The target was an ATPase from Bacteroidota, or possibly one domain of it. Its binding site spanned a helix, the neighbouring strands and loops, and the C-terminal tail.

Target sequence: MKIEKPNRVSHAYVQTIHGKMEEILPLYCPVRELDWCENWNPKTVYSNSGLVEKDCIFITPDGETDVVWIVTDYDTEKGHVEMFYHVPQVLITKLEIQVTALSENKTEIVLTYSKTSLSEKGDKILEKFTKEEYDIMMDSWEKAMNHYLATGIMLTNLPNF

The starting design was a helical minibinder of 91 residues: SVRREDLPPDARRILDEMIEDYERADGRYGAGRILAFLVEKAREYGEDSARAVLEYLYRKNEGTELGKLLKIALKHASLHEALAYYQRMFR

Modelled complex:
């Protein structure tokens, strides 16, 4: 048995979403993300309800391999969602989402990604997982969800050619 | 201002094929799809030509949300690494 100190990087970001908590929580779902998240492409979802739930499993592509996710907490009363995914011999990632109502149509979302390296390959990837790049991606999610809630349509980043 | 005609011939061909692929898309053509397309084209036309298209698209979309994402992609040594980074880090 080998005991090591973890090489771990965690970033948190605070979003403001214009909507009610009960409209927003269901959007953090591997099925519902197809409606608002442009780059989301799950292969398979194992769920009794057909939507997100505690213990549901979903599979996403990762180059030539698949990545398996498990939802370890889905608490609609507390507004807490927790998911893990594992890239064998590279990384393990925890995604934590805390949703808190601020007012009637204003909700705060704290999104935390915590990535732990499992190898030298993982170490190199974590060097590039900076706060600045994390914030850019979370800002884009904030804009996408706000756009979807306002319009019912996915925000797409259509290229200029 | 960056222009298509300033691209090397193979890069211009890749760009034209991407525009054709975009016109067939269902309105979903973000950084992930751009990177996947360019990884495939790097196999056909070479990494340098495909990467020239990525740099062109970054400059053409500078100041937009897409441009910010393409800038992150450009930091990687290869298009394959950029695509893998997007698939592992962002959903």
């Amino acid at each position: 048995m080998k005991i090591e100190k973890p090489n771990r990087v965690s970033h948190a970001y605070v979003q403001t979403i214009h909507g009610k908590m009960e409209e927003i929580l269901p959007l953090y779902c591997p099925v519902r993300e197809l409606d608002w998240c442009e780059n989301w492409n799950p292969k398979t979802v194992y769920s009794n309800s057909g939507l997100v739930e505690k213990d549901c499993i979903f599979i996403t592509p990762d180059g030539e391999t698949d990545v398996v996710w498990i939802v370890t907490d889905y608490d609609t009363e507390k507004g807490h969602v927790e998911m893990f995914y594992h890239v064998p011999q590279v990384l393990i990632t925890k995604l934590e989402i805390q949703v808190t109502a601020l007012s009637e149509n204003k909700t705060e979302i704290v999104l935390t990604y915590s990535k732990t390296s499992l190898s030298e390959k993982g170490d190199k990837i974590l060097e590039k997982f900076t706060k600045e790049e994390y914030d850019i991606m979370m800002d884009s999610w904030e804009k996408a969800m706000n756009h979807y809630l306002a319009t019912g349509i996915m925000l797409t980043n259509l290229p200029n050619f | 201002s960056v222009r298509r005609e300033d691209l090397p011939p193979d890069a211009r061909r890749i760009l034209d094929e991407m525009i054709e692929d975009y016109e067939r898309a269902d309105g979903r053509y973000g950084a992930g799809r751009i990177l996947a397309f360019l990884v495939e084209k790097a196999r056909e036309y070479g990494e340098d030509s495909a990467r020239a298209v990525l740099e062109y698209l970054y400059r053409k979309n500078e100041g937009t949300e897409l441009g910010k994402l393409l800038k992150i992609a450009l930091k990687h040594a290869s298009l394959h690494e950029a695509l893998a980074y997007y698939q592992r880090m962002f959903r």

All structures and binding effects described here were predicted computationally, not measured.

The first mutation was M89E, in binder helix 5, where methionine lay against the target's K115, I125 and F129. The mutant was predicted to bind more tightly and became the best design so far. Glutamate formed a salt bridge with target K115, hydrogen-bonded to target Y85 and touched M137. A carboxylate probably suited the lysine and the tyrosine hydroxyl better than methionine had.

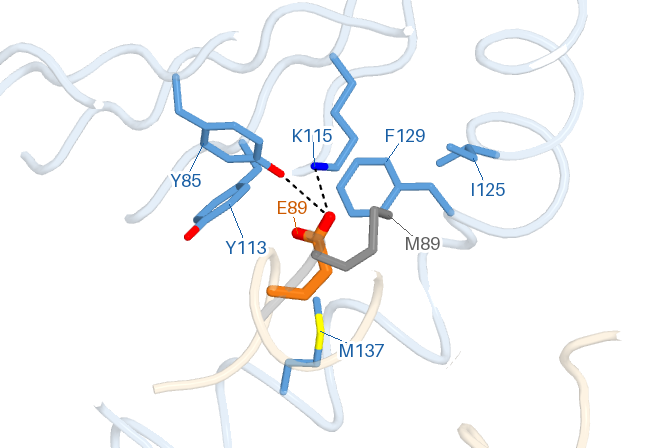
M89E near target Y85, K115 and M137, with the old side chain gray, the new one orange and target residues blue. Dashes in these pictures mark polar contacts in a single prediction; the description keeps to bonds found in a majority of the models.

N61W/L66Y changed two residues facing the target's tail: both touched P159, and the asparagine also hydrogen-bonded to the N160 backbone. Predicted binding was far weaker, and the pair was dropped. The rings made additional contacts along the tail, but binder Y22 and Y29 lost target P159, suggesting that the bulk disturbed an existing fit.

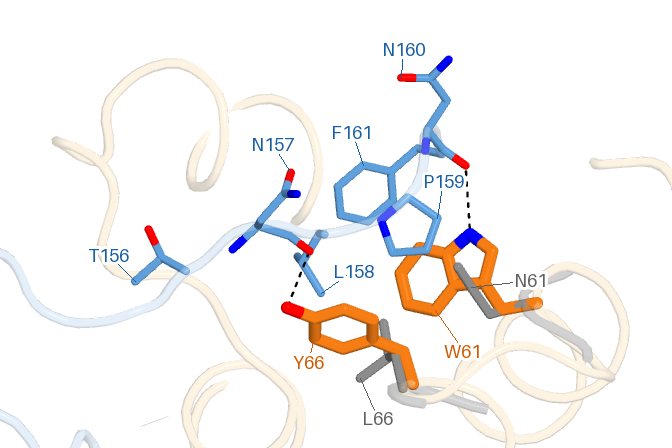
N61W/L66Y beside target N157 to F161, with the old binder laid onto the new pose.

In helix 4, E65W replaced a glutamate that paired with target K143 but also sat near the like charge of D139. This was predicted to impair binding severely. Tryptophan lay against target I136, D139 and S140, which apparently could not compensate for the lost salt bridge.

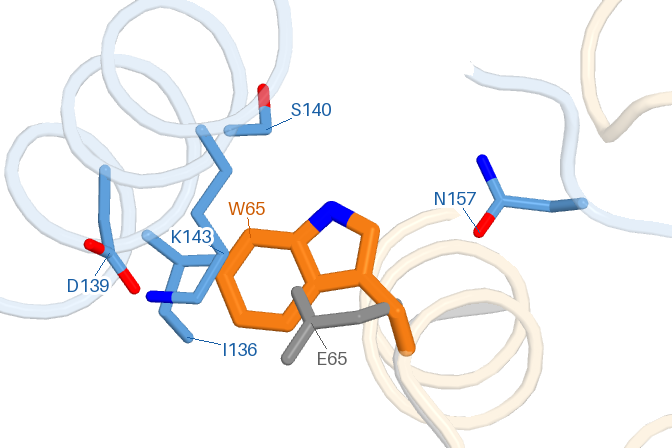
E65W near target I136, D139, S140 and K143.

I19G/Y85E altered a helix 1 isoleucine resting on target F161 and the binder's own Y85, which hydrogen-bonded to target E133. The mutant was predicted to bind far more weakly and could not be placed reliably. Glycine may have loosened the helix and its hold on the tail, or glutamate may have repelled target E133.

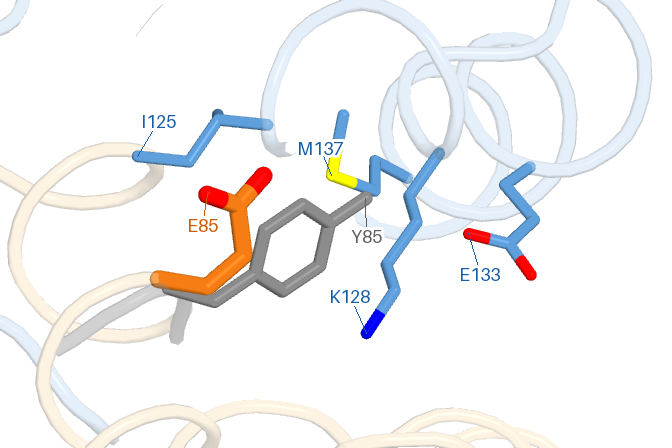
Binder Y85E, laid onto the earlier design's pose, near target K128 and E133.

Next came H80P/E89Q, at a histidine touching target G63 and E64 and the glutamate paired with target K115. Together they were predicted to impair binding greatly. Proline made no lasting contact, while glutamine met target F129 and gave up the bonds to K115 and Y85. Either the missing charge or a proline within helix 5 could have been responsible.

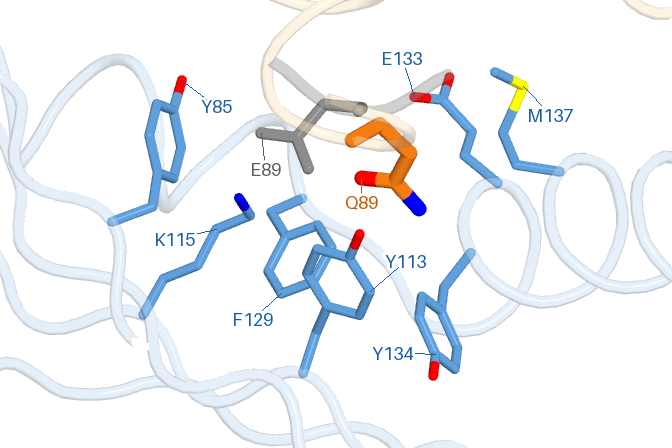
E89Q among target Y85, K115 and F129.

G32P/R43M fell in helix 2, where the glycine backbone hydrogen-bonded to target N39 and the arginine grazed target E64. Weaker binding was predicted. Methionine found no stable partner, and proline touched target N39 without the hydrogen bond. Proline's lack of an amide hydrogen was a plausible cause, although the mutations were not separated.

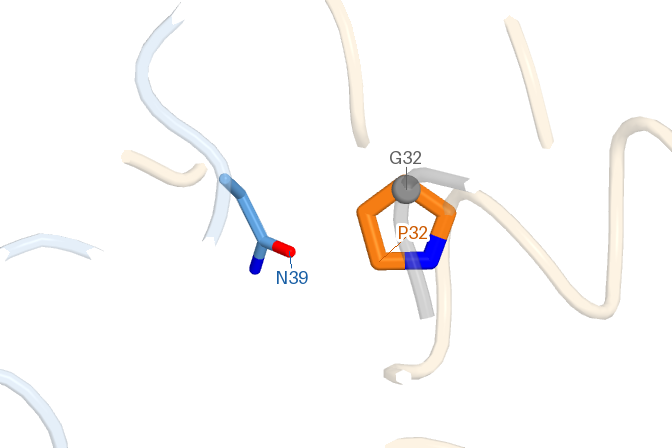
G32P beside target N39.

R28Y/R91L exchanged two loop arginines. Binder R28 contacted the target's E38 backbone and M154, while the terminal R91 formed a salt bridge with target E33 and lay against C37, W40 and W141. This mutant was predicted to bind much more weakly. Tyrosine touched target M154 and T156, and leucine M137 and W141, but neither replaced the polar bonds, which probably accounted for the cost.

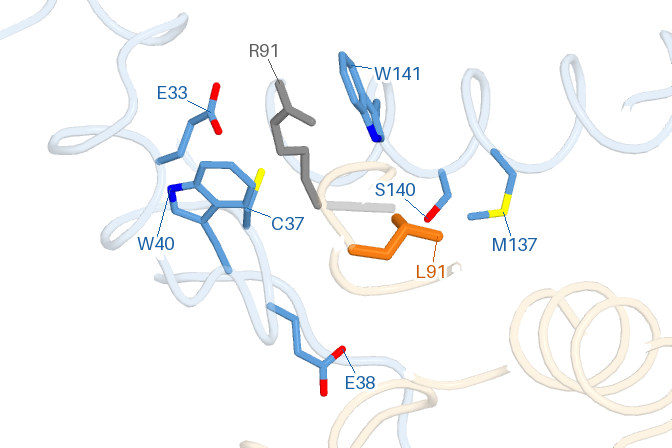
R91L near target E33, W40, M137 and W141.

G32A/Y85R revisited the binder residues that hydrogen-bonded to target N39 and E133, respectively. The pair was predicted to improve binding and joined M89E in the best design so far. Alanine kept the backbone bond while adding contact with target N39, and arginine made a salt bridge with E133. The gain could have come from closer packing, charge pairing or both.

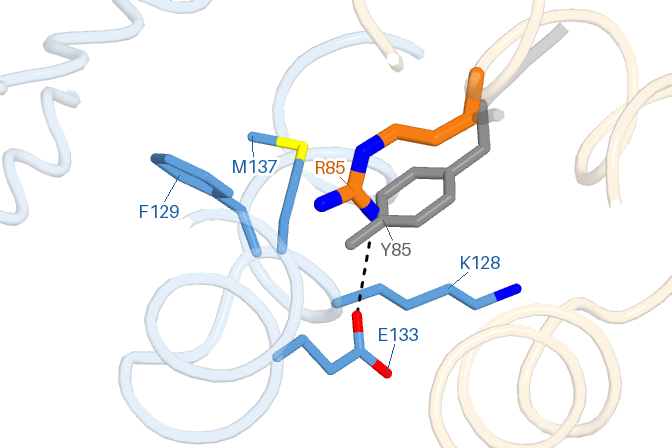
Binder Y85R near target K128, F129, E133 and M137.

In M18H/K75G, the outgoing methionine touched target F161, and the lysine paired with target E133. Binding was predicted to be far weaker, and no reliable pose emerged to show why. Histidine may have been too polar for the phenyl ring, while glycine removed a charge and may have destabilized helix 4.

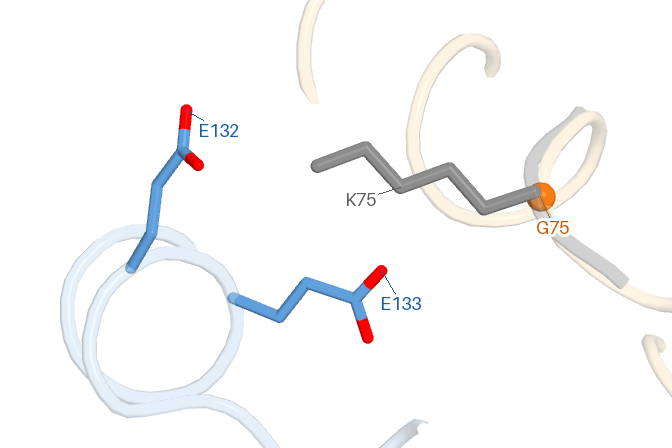
K75G, laid onto the earlier design's pose, beside target E132 and E133.

A31N/R91L changed an alanine whose backbone bonded to target N39, along with the arginine spanning target E33, W40 and W141. The combination was predicted to impair binding. Asparagine hydrogen-bonded to target N39, though binder A32 lost its own bond there, and leucine retained only target W141. Both mutants carrying R91L had now suffered, implicating the arginine without isolating it.

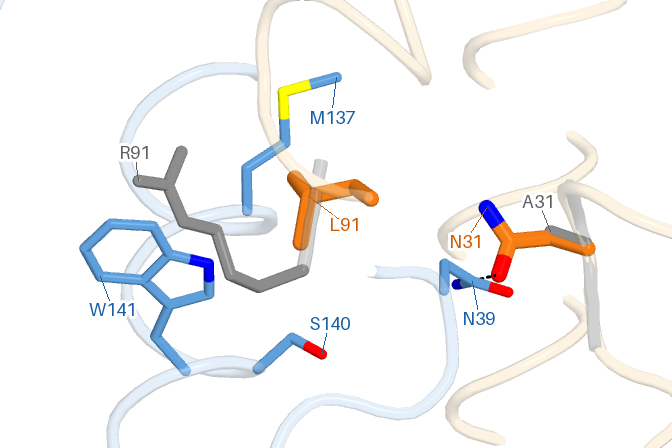
A31N/R91L near target N39 and W141, with the old binder laid onto the new pose.

Y29A removed a ring that reached from a binder loop to target P159. On its own, it was predicted to impair binding sharply. Alanine only brushed target N39, the binder shifted, and its R28 and A31 lost their hydrogen bonds to the target. Tyrosine against proline therefore seemed to help position this whole stretch.

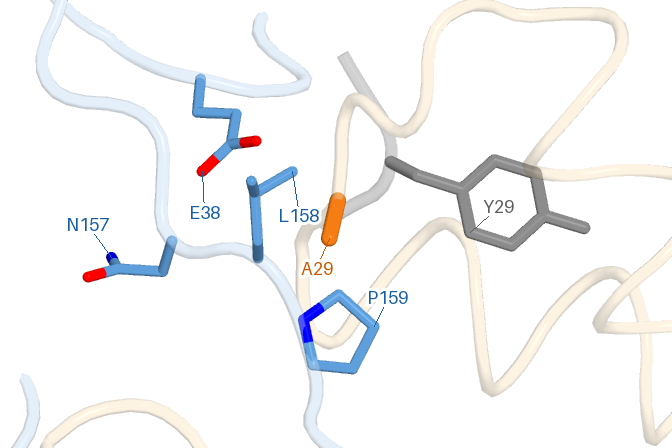
Y29A near target E38, L158 and P159.

E81W/E89D changed two helix 5 glutamates, the first skimming target K128 and the second bonded to target K115 and Y85. Predicted binding was essentially unchanged, and neither mutation was kept. Tryptophan scarcely reached target K121, while aspartate preserved both polar bonds, suggesting that charge mattered more than length at position 89.

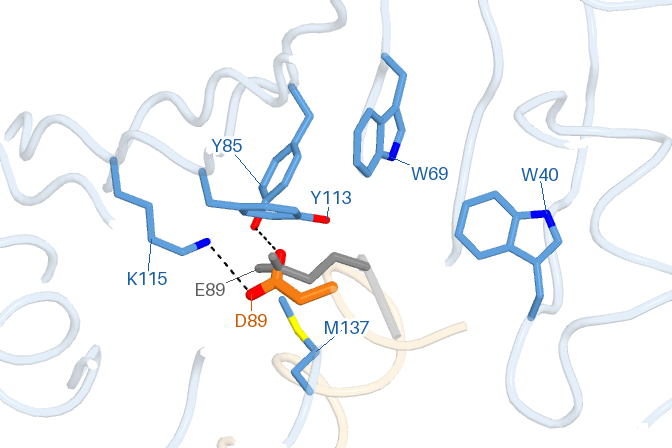
E89D among target Y85, Y113, K115 and M137.

A31S added a hydroxyl to the alanine whose backbone bonded to target N39. The mutant was predicted to bind about as tightly, so alanine stayed. Serine also hydrogen-bonded to target N39, apparently an even exchange.

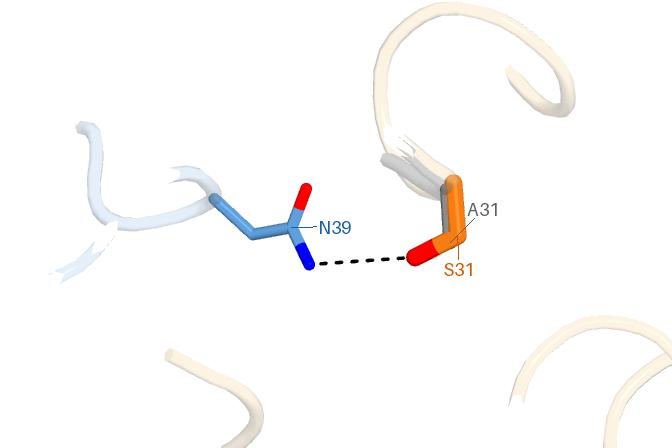
A31S beside target N39.

E23K/L69F involved a helix 1 glutamate with no persistent target contact and a helix 4 leucine that just reached target N39, I136 and S140. Tighter binding was predicted, and both mutations entered the best design so far. Phenylalanine settled against target I136 and S140, while lysine stayed off the interface. Better filling of a loose spot was the likelier explanation, though the charge reversal could have contributed.

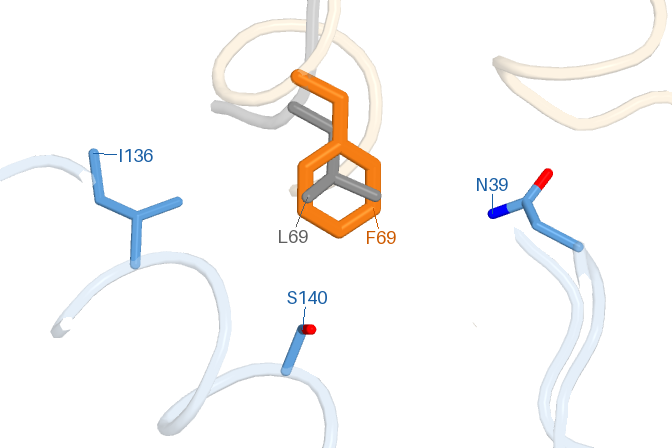
L69F near target N39, I136 and S140.

N61I replaced the helix 3 asparagine that touched target P159 and hydrogen-bonded to the N160 backbone. It was predicted to impair binding heavily. Isoleucine still touched target N160 but lost P159 and the hydrogen bond, so hydrophobic contact seemed a poor substitute.

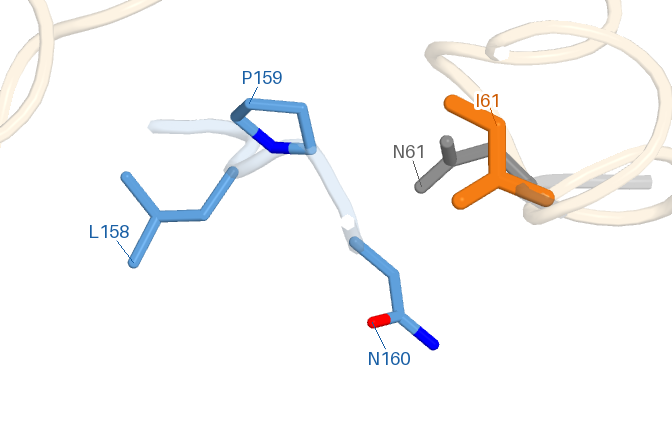
N61I beside target L158, P159 and N160.

N61S put a smaller polar residue at that same contact with target P159 and N160. The mutant was predicted to bind more weakly than the best design so far. Serine hardly reached target N160 and was probably too short to reproduce the hydrogen bond.

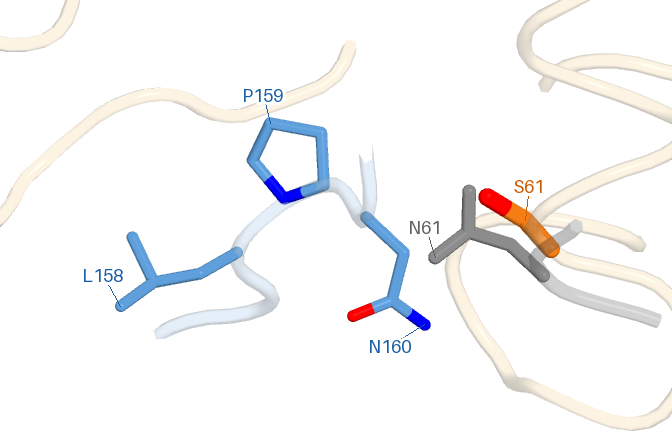
N61S beside target L158, P159 and N160.

The best design overall was E23K/G32A/L69F/Y85R/M89E, which had a confidently modelled interface and was predicted to bind far more tightly than the start.

Its sequence: SVRREDLPPDARRILDEMIEDYKRADGRYGAARILAFLVEKAREYGEDSARAVLEYLYRKNEGTELGKFLKIALKHASLHEALARYQREFR

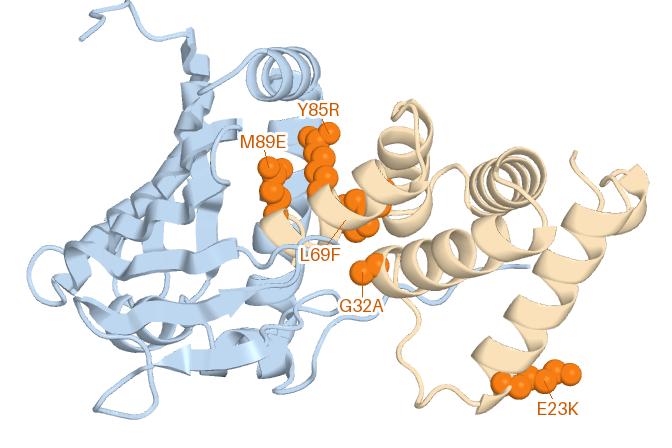
The final complex, with the target pale blue, the binder pale orange and side chains that differ from the start as orange spheres.

Taken together, the predictions favored a binder that cradled the target's P159 and F161 with aromatic and aliphatic side chains. Binder Y29 had the clearest support, with M18, I19, Y22, Y56, L57 and L66 also lining the tail. Position 61 did best with asparagine, apparently for both its size and its hydrogen bond. Elsewhere they favored complementary charges: acids at binder 65 and 89 for target K143 and K115, and basic residues at binder 75, 85 and 91 around target E33 and E133, with binder R91 also resting on tryptophans. Small residues at binder 31 and 32 suited target N39, and phenylalanine at 69 suited target I136 and S140, although many of these preferences rested on paired mutations. The predictions argued against crowding the tail, trading salt bridges for hydrophobic contact, and introducing glycine or proline at helical interface positions.